The target is a DUF721 domain-containing protein from an Actinomycetes bacterium. The binding site spans two helical stretches and the loop between them, and mixes hydrophobic side chains with glycines and arginines.

Target sequence: MGRDGLPPADARPSSRTSARTDRAEPVGSVLGELVRTRPWSEGMALGRLGRAWIEVVGERLAAECQPVRIQGSLLIVRASSAAWAAQVRFLAAEVARNANRLLRKEAIETVKVVVEVPR

The starting design is a 90-residue minibinder that meets this site with its first and third helices: PSPLYLLSDDEKVKLRKKIIKERKEQFEEYKEKGFDIIFFLMTQLKNGNFDEKLWNTLEKQNKKLDKAKTVKDLKKVFDKLGEVYEAVQQ

Predicted structure:
Amino acid sequence: MGRDGLPPADARPSSRTSARTDRAEPVGSVLGELVRTRPWSEGMALGRLGRAWIEVVGERLAAECQPVRIQGSLLIVRASSAAWAAQVRFLAAEVARNANRLLRKEAIETVKVVVEVPR
Amino acid sequence: PSPLYLLSDDEKVKLRKKIIKERKEQFEEYKEKGFDIIFFLMTQLKNGNFDEKLWNTLEKQNKKLDKAKTVKDLKKVFDKLGEVYEAVQQ
């Protein structure tokens, strides 16, 4: 009749003692693999900060600066002028704390501010 | 955690509700990660060599991500974002 009338092939030998855990991968493990297979963790963190930048620096500073790069634990911010850069530097510890709260981890230890180069 | 055959009907209902809630919370967490990556890639395109084809791809994936309902939907979006990421890095 059909091939379905044959007994199933032997289940592969399991060297693990917890069969239910083996069969049911957590949803977080599957989704985590989607994220971990690419080297975009710093880009993802930068995107998170960029999407919520007002929460990190407040509305006034957010109009005059933006996060541009994360290098290890260093957040690089570009400000529209030297005056605005000085304001961000003055608040650097608060910026780092707010960024880490948003990222839910101690990712940012220092903030470096560069001034946008005029054309 | 107790074996399922030892749980009362009420306990089974509570366990099912907890699992469903945790899956939904986890799903939403990864949707947010997807939006973060899309934002980053769009910013890279705006600040670098703009590529309209890649931009349109990102807009399409943003809509798909917003409407995603299954892990399979998320996987398709993340796979495409990976392709865009590699293209932007070149």
């Amino acid at each position: 009749m059909g091939r379905d009338g044959l007994p199933p092939a032997d289940a592969r030998p399991s060297s693990r003692t917890s069969a239910r855990t083996d069969r049911a991968e957590p949803v977080g493990s599957v989704l985590g693999e989607l994220v971990r297979t690419r080297p975009w963790s710093e880009g993802m963190a930068l995107g998170r900060l960029g999407r919520a930048w007002i929460e990190v620096v407040g509305e006034r500073l957010a109009a005059e600066c933006q996060p541009v790069r994360i290098q290890g634990s260093l957040l690089i911010v570009r400000a529209s002028s030297a005056a605005w850069a000085a304001q961000v530097r003055f608040l650097a510890a608060e910026v780092a704390r707010n960024a880490n709260r948003l990222l839910r981890k101690e990712a940012i230890e220092t903030v470096k501010v560069v001034v946008e180069v005029p054309r | 955690p107790s074996p399922l055959y030892l749980l009362s009907d009420d306990e089974k209902v509570k366990l099912r509700k907890k699992i469903i809630k945790e899956r939904k919370e986890q799903f939403e967490e990864y949707k947010e990660k997807g939006f973060d990556i899309i934002f980053f890639l769009m910013t890279q395109l705006k600040n670098g060599n703009f590529d309209e084809k890649l931009w349109n791809t990102l807009e399409k994936q943003n809509k798909k991500l917003d409407k995603a309902k299954t892990v399979k939907d998320l996987k398709k979006v993340f796979d495409k974002l990976g392709e865009v990421y590699e293209a932007v890095q070149q």

All structures and binding changes here are computed, not measured. Each variant is made from the best design so far, called the parent, and compared with it.

## Variant 1: Phe35Leu + Ile37Glu

Phe35Leu + Ile37Glu seems to diminish predicted affinity sharply. Both positions lie in the binder's first helix and keep their partners as the pose shifts: residue 35 rests against target Arg51, and residue 37 against target Trp40 and Met44. Glu37, however, brings a negative charge to a hydrophobic patch. That is a plausible cause, though the loss of the ring at 35 may contribute.

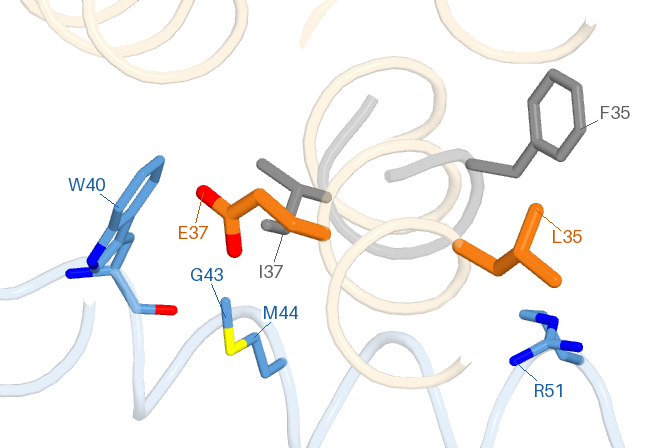
Ile37Glu and Phe35Leu, with old side chains in gray, new ones in orange, and target Trp40, Gly43, Met44 and Arg51 in blue. Dashes in these pictures mark polar contacts in a single prediction; the text counts only contacts that most of the models share.

## Variant 2: Tyr30Leu + Phe40His

Next is Tyr30Leu + Phe40His, whose modelled binding is weaker than the parent's. In the first helix, Tyr30 covers target Leu31, Gly32 and Val35 and hydrogen-bonds to the Gly32 backbone. Leucine has no hydroxyl for that bond, and in a shifted pose it touches target Val27 and Leu31. His40 keeps the phenylalanine's contacts with target Gly43 and Leu46, but its more polar ring may suit them less well.

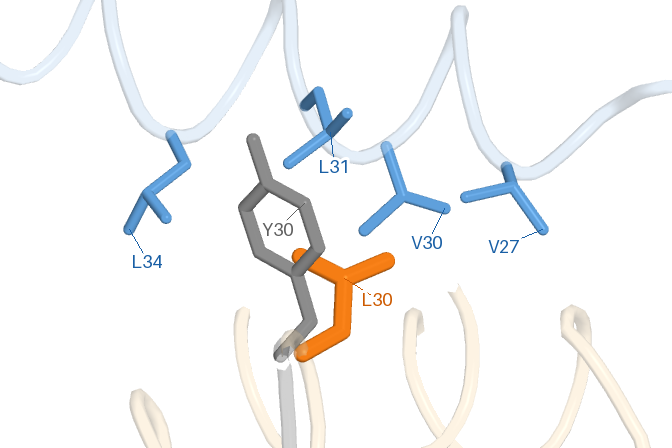
Tyr30Leu near target Val27, Val30, Leu31 and Leu34, with the old binder laid onto the new pose.

## Variant 3: Phe35Met + Asp36Met

Here's the takeaway for Phe35Met + Asp36Met: predicted binding deteriorates badly. In the parent, Phe35 leans on target Arg51, while Asp36 forms a salt bridge with that arginine and sits against target Met44, Gly47 and Arg48. Methionine cannot supply the charge, which may matter, but the variant's placement is too uncertain to say what its new side chains touch.

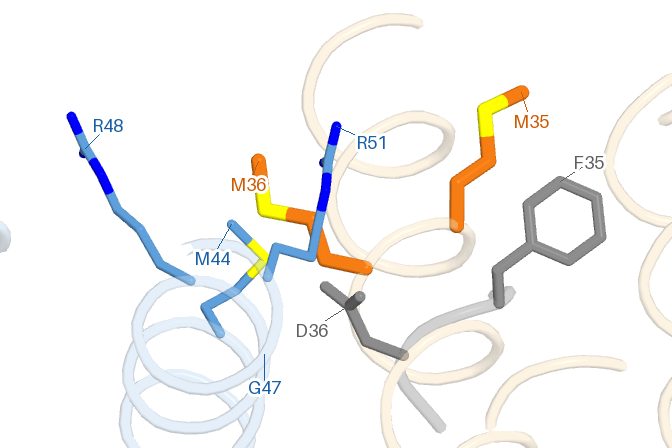
Asp36Met and Phe35Met with target Met44, Gly47, Arg48 and Arg51.

## Variant 4: Asp36Asn + Asp79Lys

With Asp36Asn + Asp79Lys in place, computed binding is much weaker than for the parent. Asn36 preserves the aspartate's packing but trades its salt bridge to target Arg51 for a hydrogen bond. In the third helix, Lys79 gives up a salt bridge to target Arg38 and only grazes target Leu34. The pose shifts too. Removing two acids that face arginines probably hurts, though their shares cannot be separated.

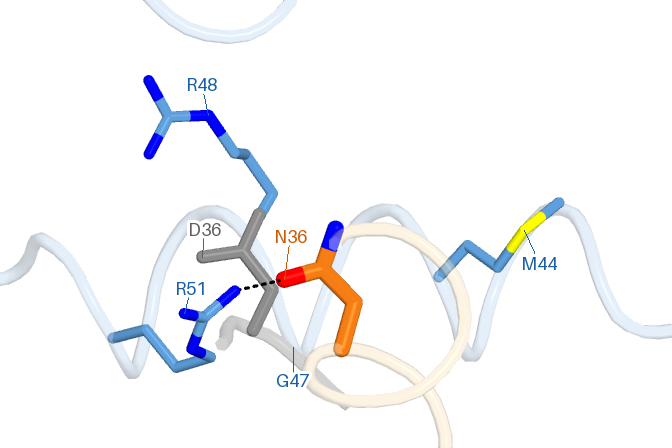
Asp36Asn beside target Met44, Gly47, Arg48 and Arg51.

## Variant 5: Gln26Leu + Phe35Lys

Gln26Leu + Phe35Lys appears to enhance predicted affinity, and this variant becomes the parent. In the first helix, Gln26 touches target Val27 and Gly28 and hydrogen-bonds to the Gly28 backbone. Leu26 loses the bond but keeps both neighbors and reaches target Leu31, which binder Leu74 stops touching. A nonpolar side chain plausibly suits this greasy patch. Lys35 still lies against target Arg51 despite their like charges, and either mutation could contribute to the gain.

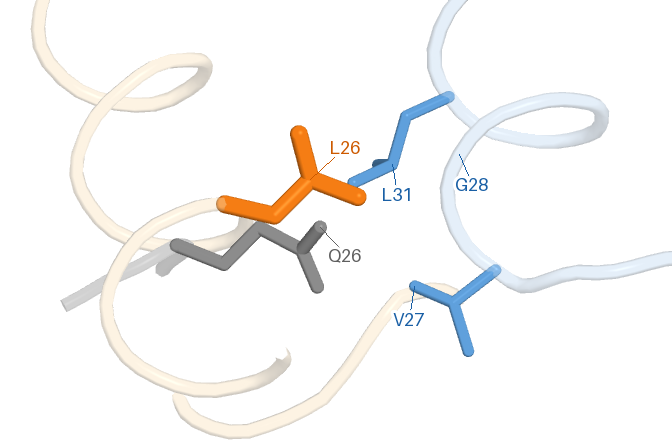
Gln26Leu with target Val27, Gly28 and Leu31.

## Variant 6: Phe27His + Leu81Asp

For Phe27His + Leu81Asp, modelled binding is far weaker than that of the parent. Binder Phe27 only brushes target Leu31, while Leu81, in the third helix, rests on target Trp40. Neither replacement holds a steady contact with the target, and the binder adopts a different pose. Making two hydrophobic positions polar may disturb the binder's own packing as well as the interface.

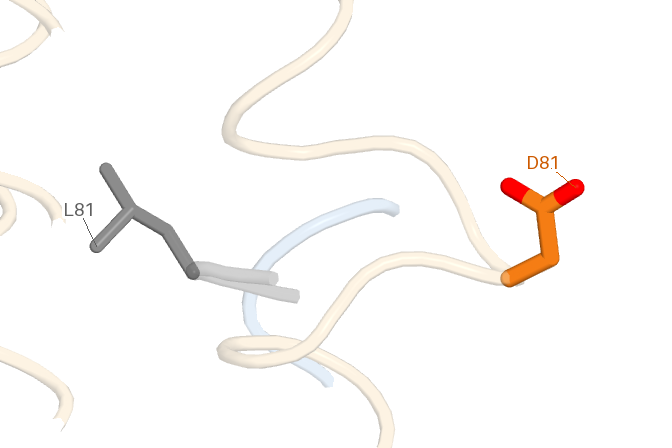
Leu81Asp, with the old binder laid onto the new pose and no target residue close enough to draw.

## Variant 7: Leu4Trp + Lys24Glu

The takeaway for Leu4Trp + Lys24Glu is that predicted binding holds steady. Neither Leu4, in a binder loop, nor Lys24, in the first helix, has a lasting target contact. The pose shifts and Trp4 skims target Ser15, while Glu24 stays out of the interface. These positions seem too peripheral to matter much, and the parent is kept.

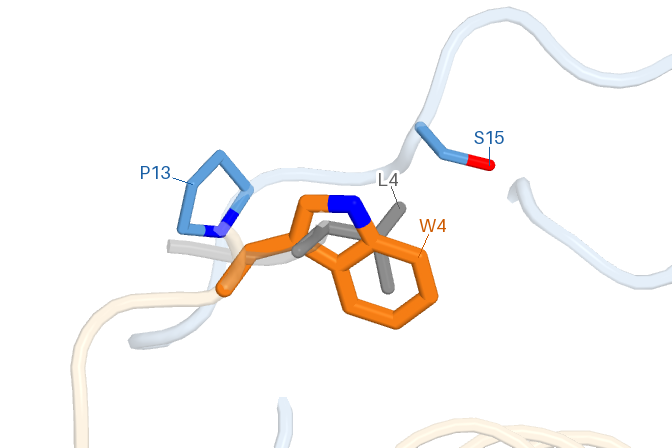
Leu4Trp near target Pro13 and Ser15, with the old binder laid onto the new pose.

## Variant 8: Arg23Gln + Ile37Leu

With Arg23Gln + Ile37Leu in place, computed binding is about the same as for the parent. In the first helix, Arg23 hardly reaches target Val27, whereas Gln23 lies against it and hydrogen-bonds to its backbone. Leu37 keeps the isoleucine's hydrophobic contacts with target Trp40 and Met44. As the pose shifts, binder Leu74 regains target Leu31 but binder Leu81 leaves target Trp40, so gains and losses may cancel. The parent is unchanged.

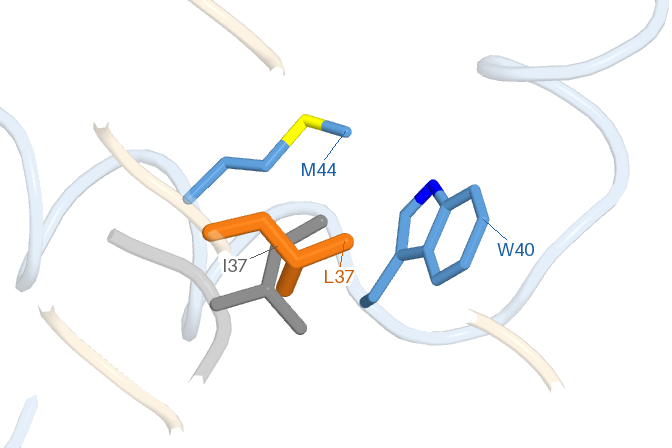
Ile37Leu beside target Trp40 and Met44.

## Variant 9: Val71Glu + Asp79Tyr

Val71Glu + Asp79Tyr is predicted to diminish affinity greatly. In the third helix, Val71 touches target Leu31. In the shifted pose, Glu71 meets target Val27 and Leu31, neither of which can compensate for its charge. Tyr79 exchanges the aspartate's now faint contact with target Arg38 for packing against target Leu34. The acid on a hydrophobic surface looks the likelier problem.

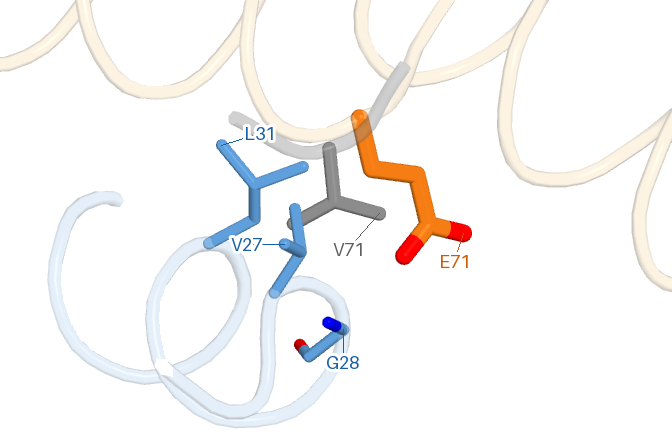
Val71Glu near target Val27, Gly28 and Leu31, with the old binder laid onto the new pose.

## Variant 10: Phe40Leu + Phe78Trp

This time the variant is Phe40Leu + Phe78Trp, and its modelled binding is much weaker than the parent's. Leu40 still touches target Gly43 and Leu46, and Trp78, in the third helix, still touches target Leu34, Val35 and Trp40. Nearby, however, binder Phe39 loses target Gly47 and binder Leu81 loses target Trp40. Changing side-chain sizes may spoil a close fit, despite a new salt bridge from binder Glu86 to target Arg38.

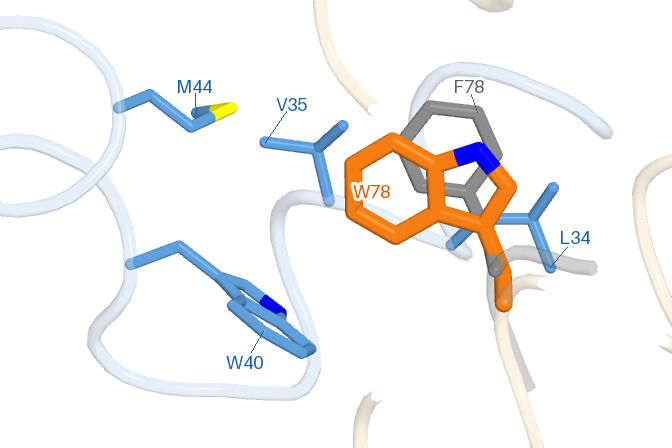
Phe78Trp with target Leu34, Val35, Trp40 and Met44.

## Variant 11: Gly82Asp + Tyr85Trp

Here's the prediction for Gly82Asp + Tyr85Trp: binding holds steady. In the third helix, Gly82 scarcely meets target Arg38 and Trp40. Asp82 engages both, with a salt bridge to the arginine and a hydrogen bond to the tryptophan. Trp85 keeps the tyrosine's packing against target Pro39 and Trp40 but loses its hydrogen bond to the Pro39 backbone. One change may offset the other, and the parent stays.

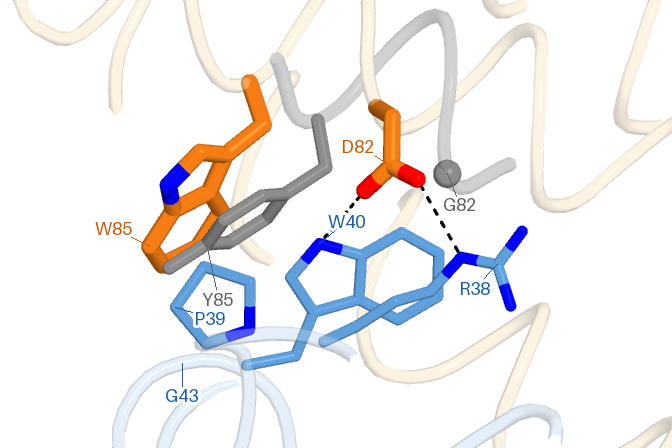
Tyr85Trp and Gly82Asp with target Arg38, Pro39, Trp40 and Gly43.

## Variant 12: Val71Leu + Tyr85Val

With Val71Leu + Tyr85Val in place, binding is expected to be far weaker than for the parent. Leu71 touches target Leu31 just as valine does. Val85 still reaches target Trp40, but loses both the packing and the backbone hydrogen bond that tyrosine makes with target Pro39. A poorer hold on the target's loop is the most visible explanation.

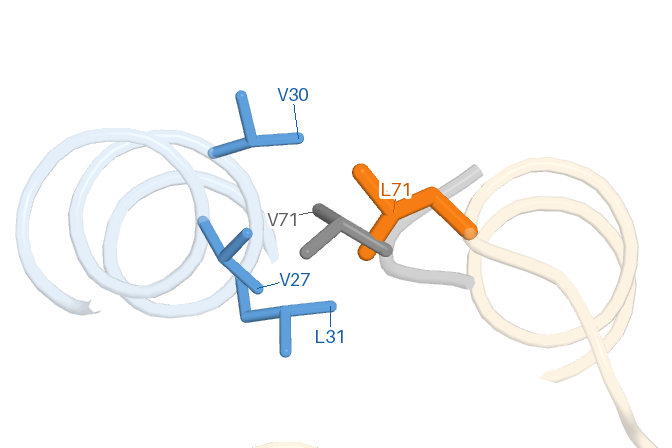
Val71Leu beside target Val27, Val30 and Leu31.

## Variant 13: Asp36Gln + Leu81Ile

Asp36Gln + Leu81Ile seems to cut computed affinity steeply. Neutral Gln36 stays against target Gly47 and Arg48 but loses target Met44 and the salt bridge to Arg51. In the shifted pose, that arginine also loses its hydrogen bond to the backbone of binder Glu32 and sits near the positive charge of binder Lys35. Ile81 keeps the leucine's contact with target Trp40, so suspicion falls mainly on the missing acid.

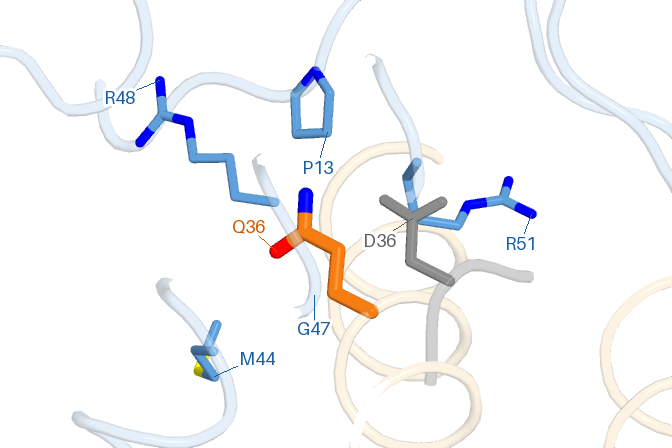
Asp36Gln with target Pro13, Met44, Gly47, Arg48 and Arg51.

## Variant 14: Glu32Tyr + Gly82Ser

The Glu32Tyr + Gly82Ser variant has much weaker predicted binding than the parent. In the first helix, Tyr32 retains the backbone hydrogen bond to target Arg51 but cannot make the glutamate's salt bridge. Ser82 meets target Arg38 and Trp40 more fully than glycine does, though it brings no charge. The pose shifts, and binder Leu26 leaves target Val27. Taking an acidic partner from target Arg51 may again be costly.

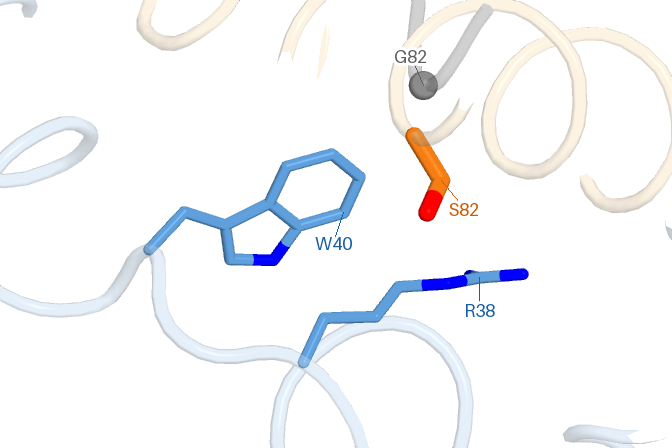
Gly82Ser beside target Arg38 and Trp40.

## Variant 15: Ile37Leu + Gly82Asp

The takeaway for Ile37Leu + Gly82Asp: modelled binding improves, and both mutations are carried forward. Leu37 preserves the contacts with target Trp40 and Met44. Asp82 fills out the glycine's faint contacts with target Arg38 and Trp40 and adds a salt bridge to Arg38. As the pose shifts, binder Val71 and Leu74 pick up target Val27 and Leu31 respectively, while binder Leu81 leaves target Trp40.

Each mutation appears earlier, with a different partner, in a variant that only matches its parent. The salt bridge is an appealing explanation, but neither mutation can be credited alone.

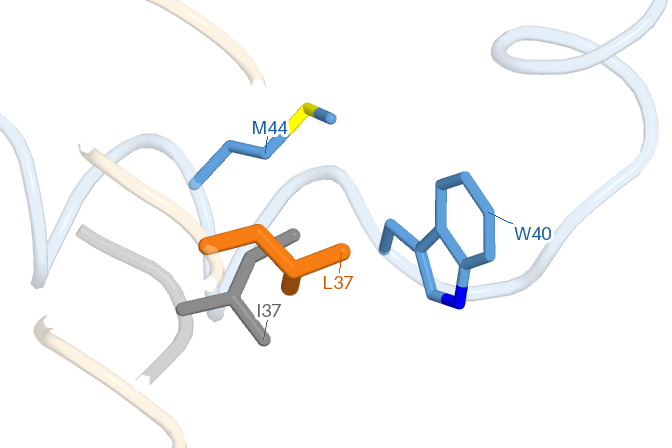
Ile37Leu with target Trp40 and Met44.

## Variant 16: Tyr30Arg + Asp79Gly

With Tyr30Arg + Asp79Gly in place, predicted binding is far weaker than for the parent. Arg30 keeps target Leu31 but loses the tyrosine's contacts with target Gly32 and Val35, including the backbone hydrogen bond. Binder position 79 only grazes target Leu34 before and after, though glycine could loosen the third helix. The pose shifts, and binder Leu26 and Asp82 lose packing against target Gly28 and Arg38 respectively.

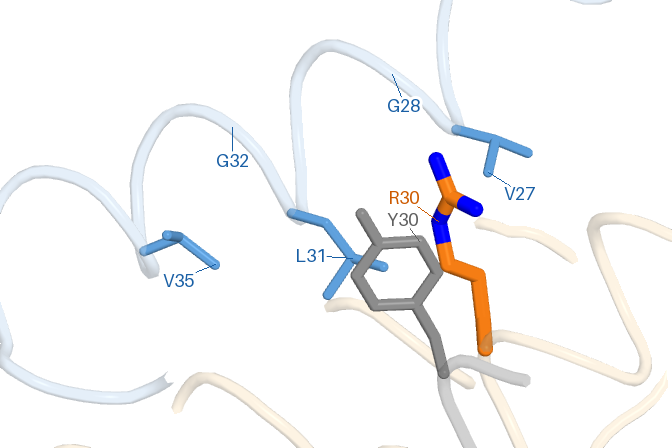
Tyr30Arg with target Val27, Gly28, Leu31, Gly32 and Val35.

## What this target wants

The best design overall is variant 15, which carries Gln26Leu + Phe35Lys + Ile37Leu + Gly82Asp. It is predicted to bind better than the starting design, and its interface is modelled with confidence.

Final sequence: PSPLYLLSDDEKVKLRKKIIKERKELFEEYKEKGKDLIFFLMTQLKNGNFDEKLWNTLEKQNKKLDKAKTVKDLKKVFDKLDEVYEAVQQ

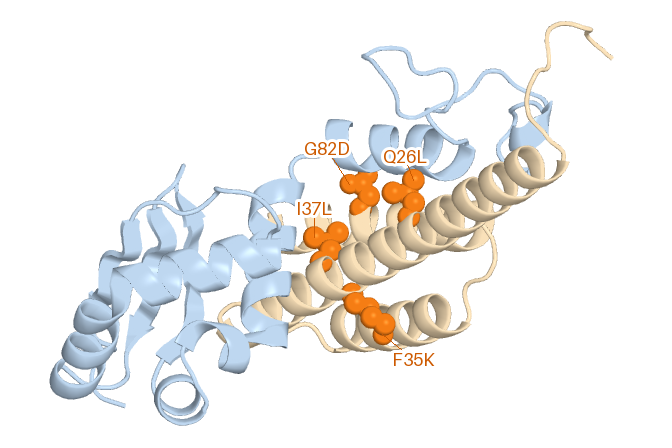
The final complex, with the target in pale blue, the binder in pale orange, and side chains that differ from the start as orange spheres.

Because the mutations come in pairs, preferences at single positions are inferences. The predictions favor a hydrophobic face built from two binder helices. Leu26, Val71 and Leu74 cover the patch around target Val27 and Leu31, while Phe78 and a leucine or isoleucine at 37 flank target Trp40. Binder Phe39 and Phe40 lie over the glycine-rich face of the site's second helix. Tyrosine is favored at binder positions 30 and 85, where it combines ring packing with a hydrogen bond to the target backbone.

Around that face, the predictions favor acids opposite the target's arginines: binder Glu32 for Arg51, Asp36 for Arg48 and Arg51, and Asp82 for Arg38. Every variant that replaces Asp36 fares far worse, even with the similar asparagine. So does every variant that replaces binder Asp79 or Leu81, although their contacts fade in the final design and do not fully explain this.

The predictions argue against putting acids at the binder's hydrophobic positions 37, 71 and 81, neutralizing positions 32 or 36, resizing Phe40 and Phe78 together, or giving up the aromatic rings at 30 and 85.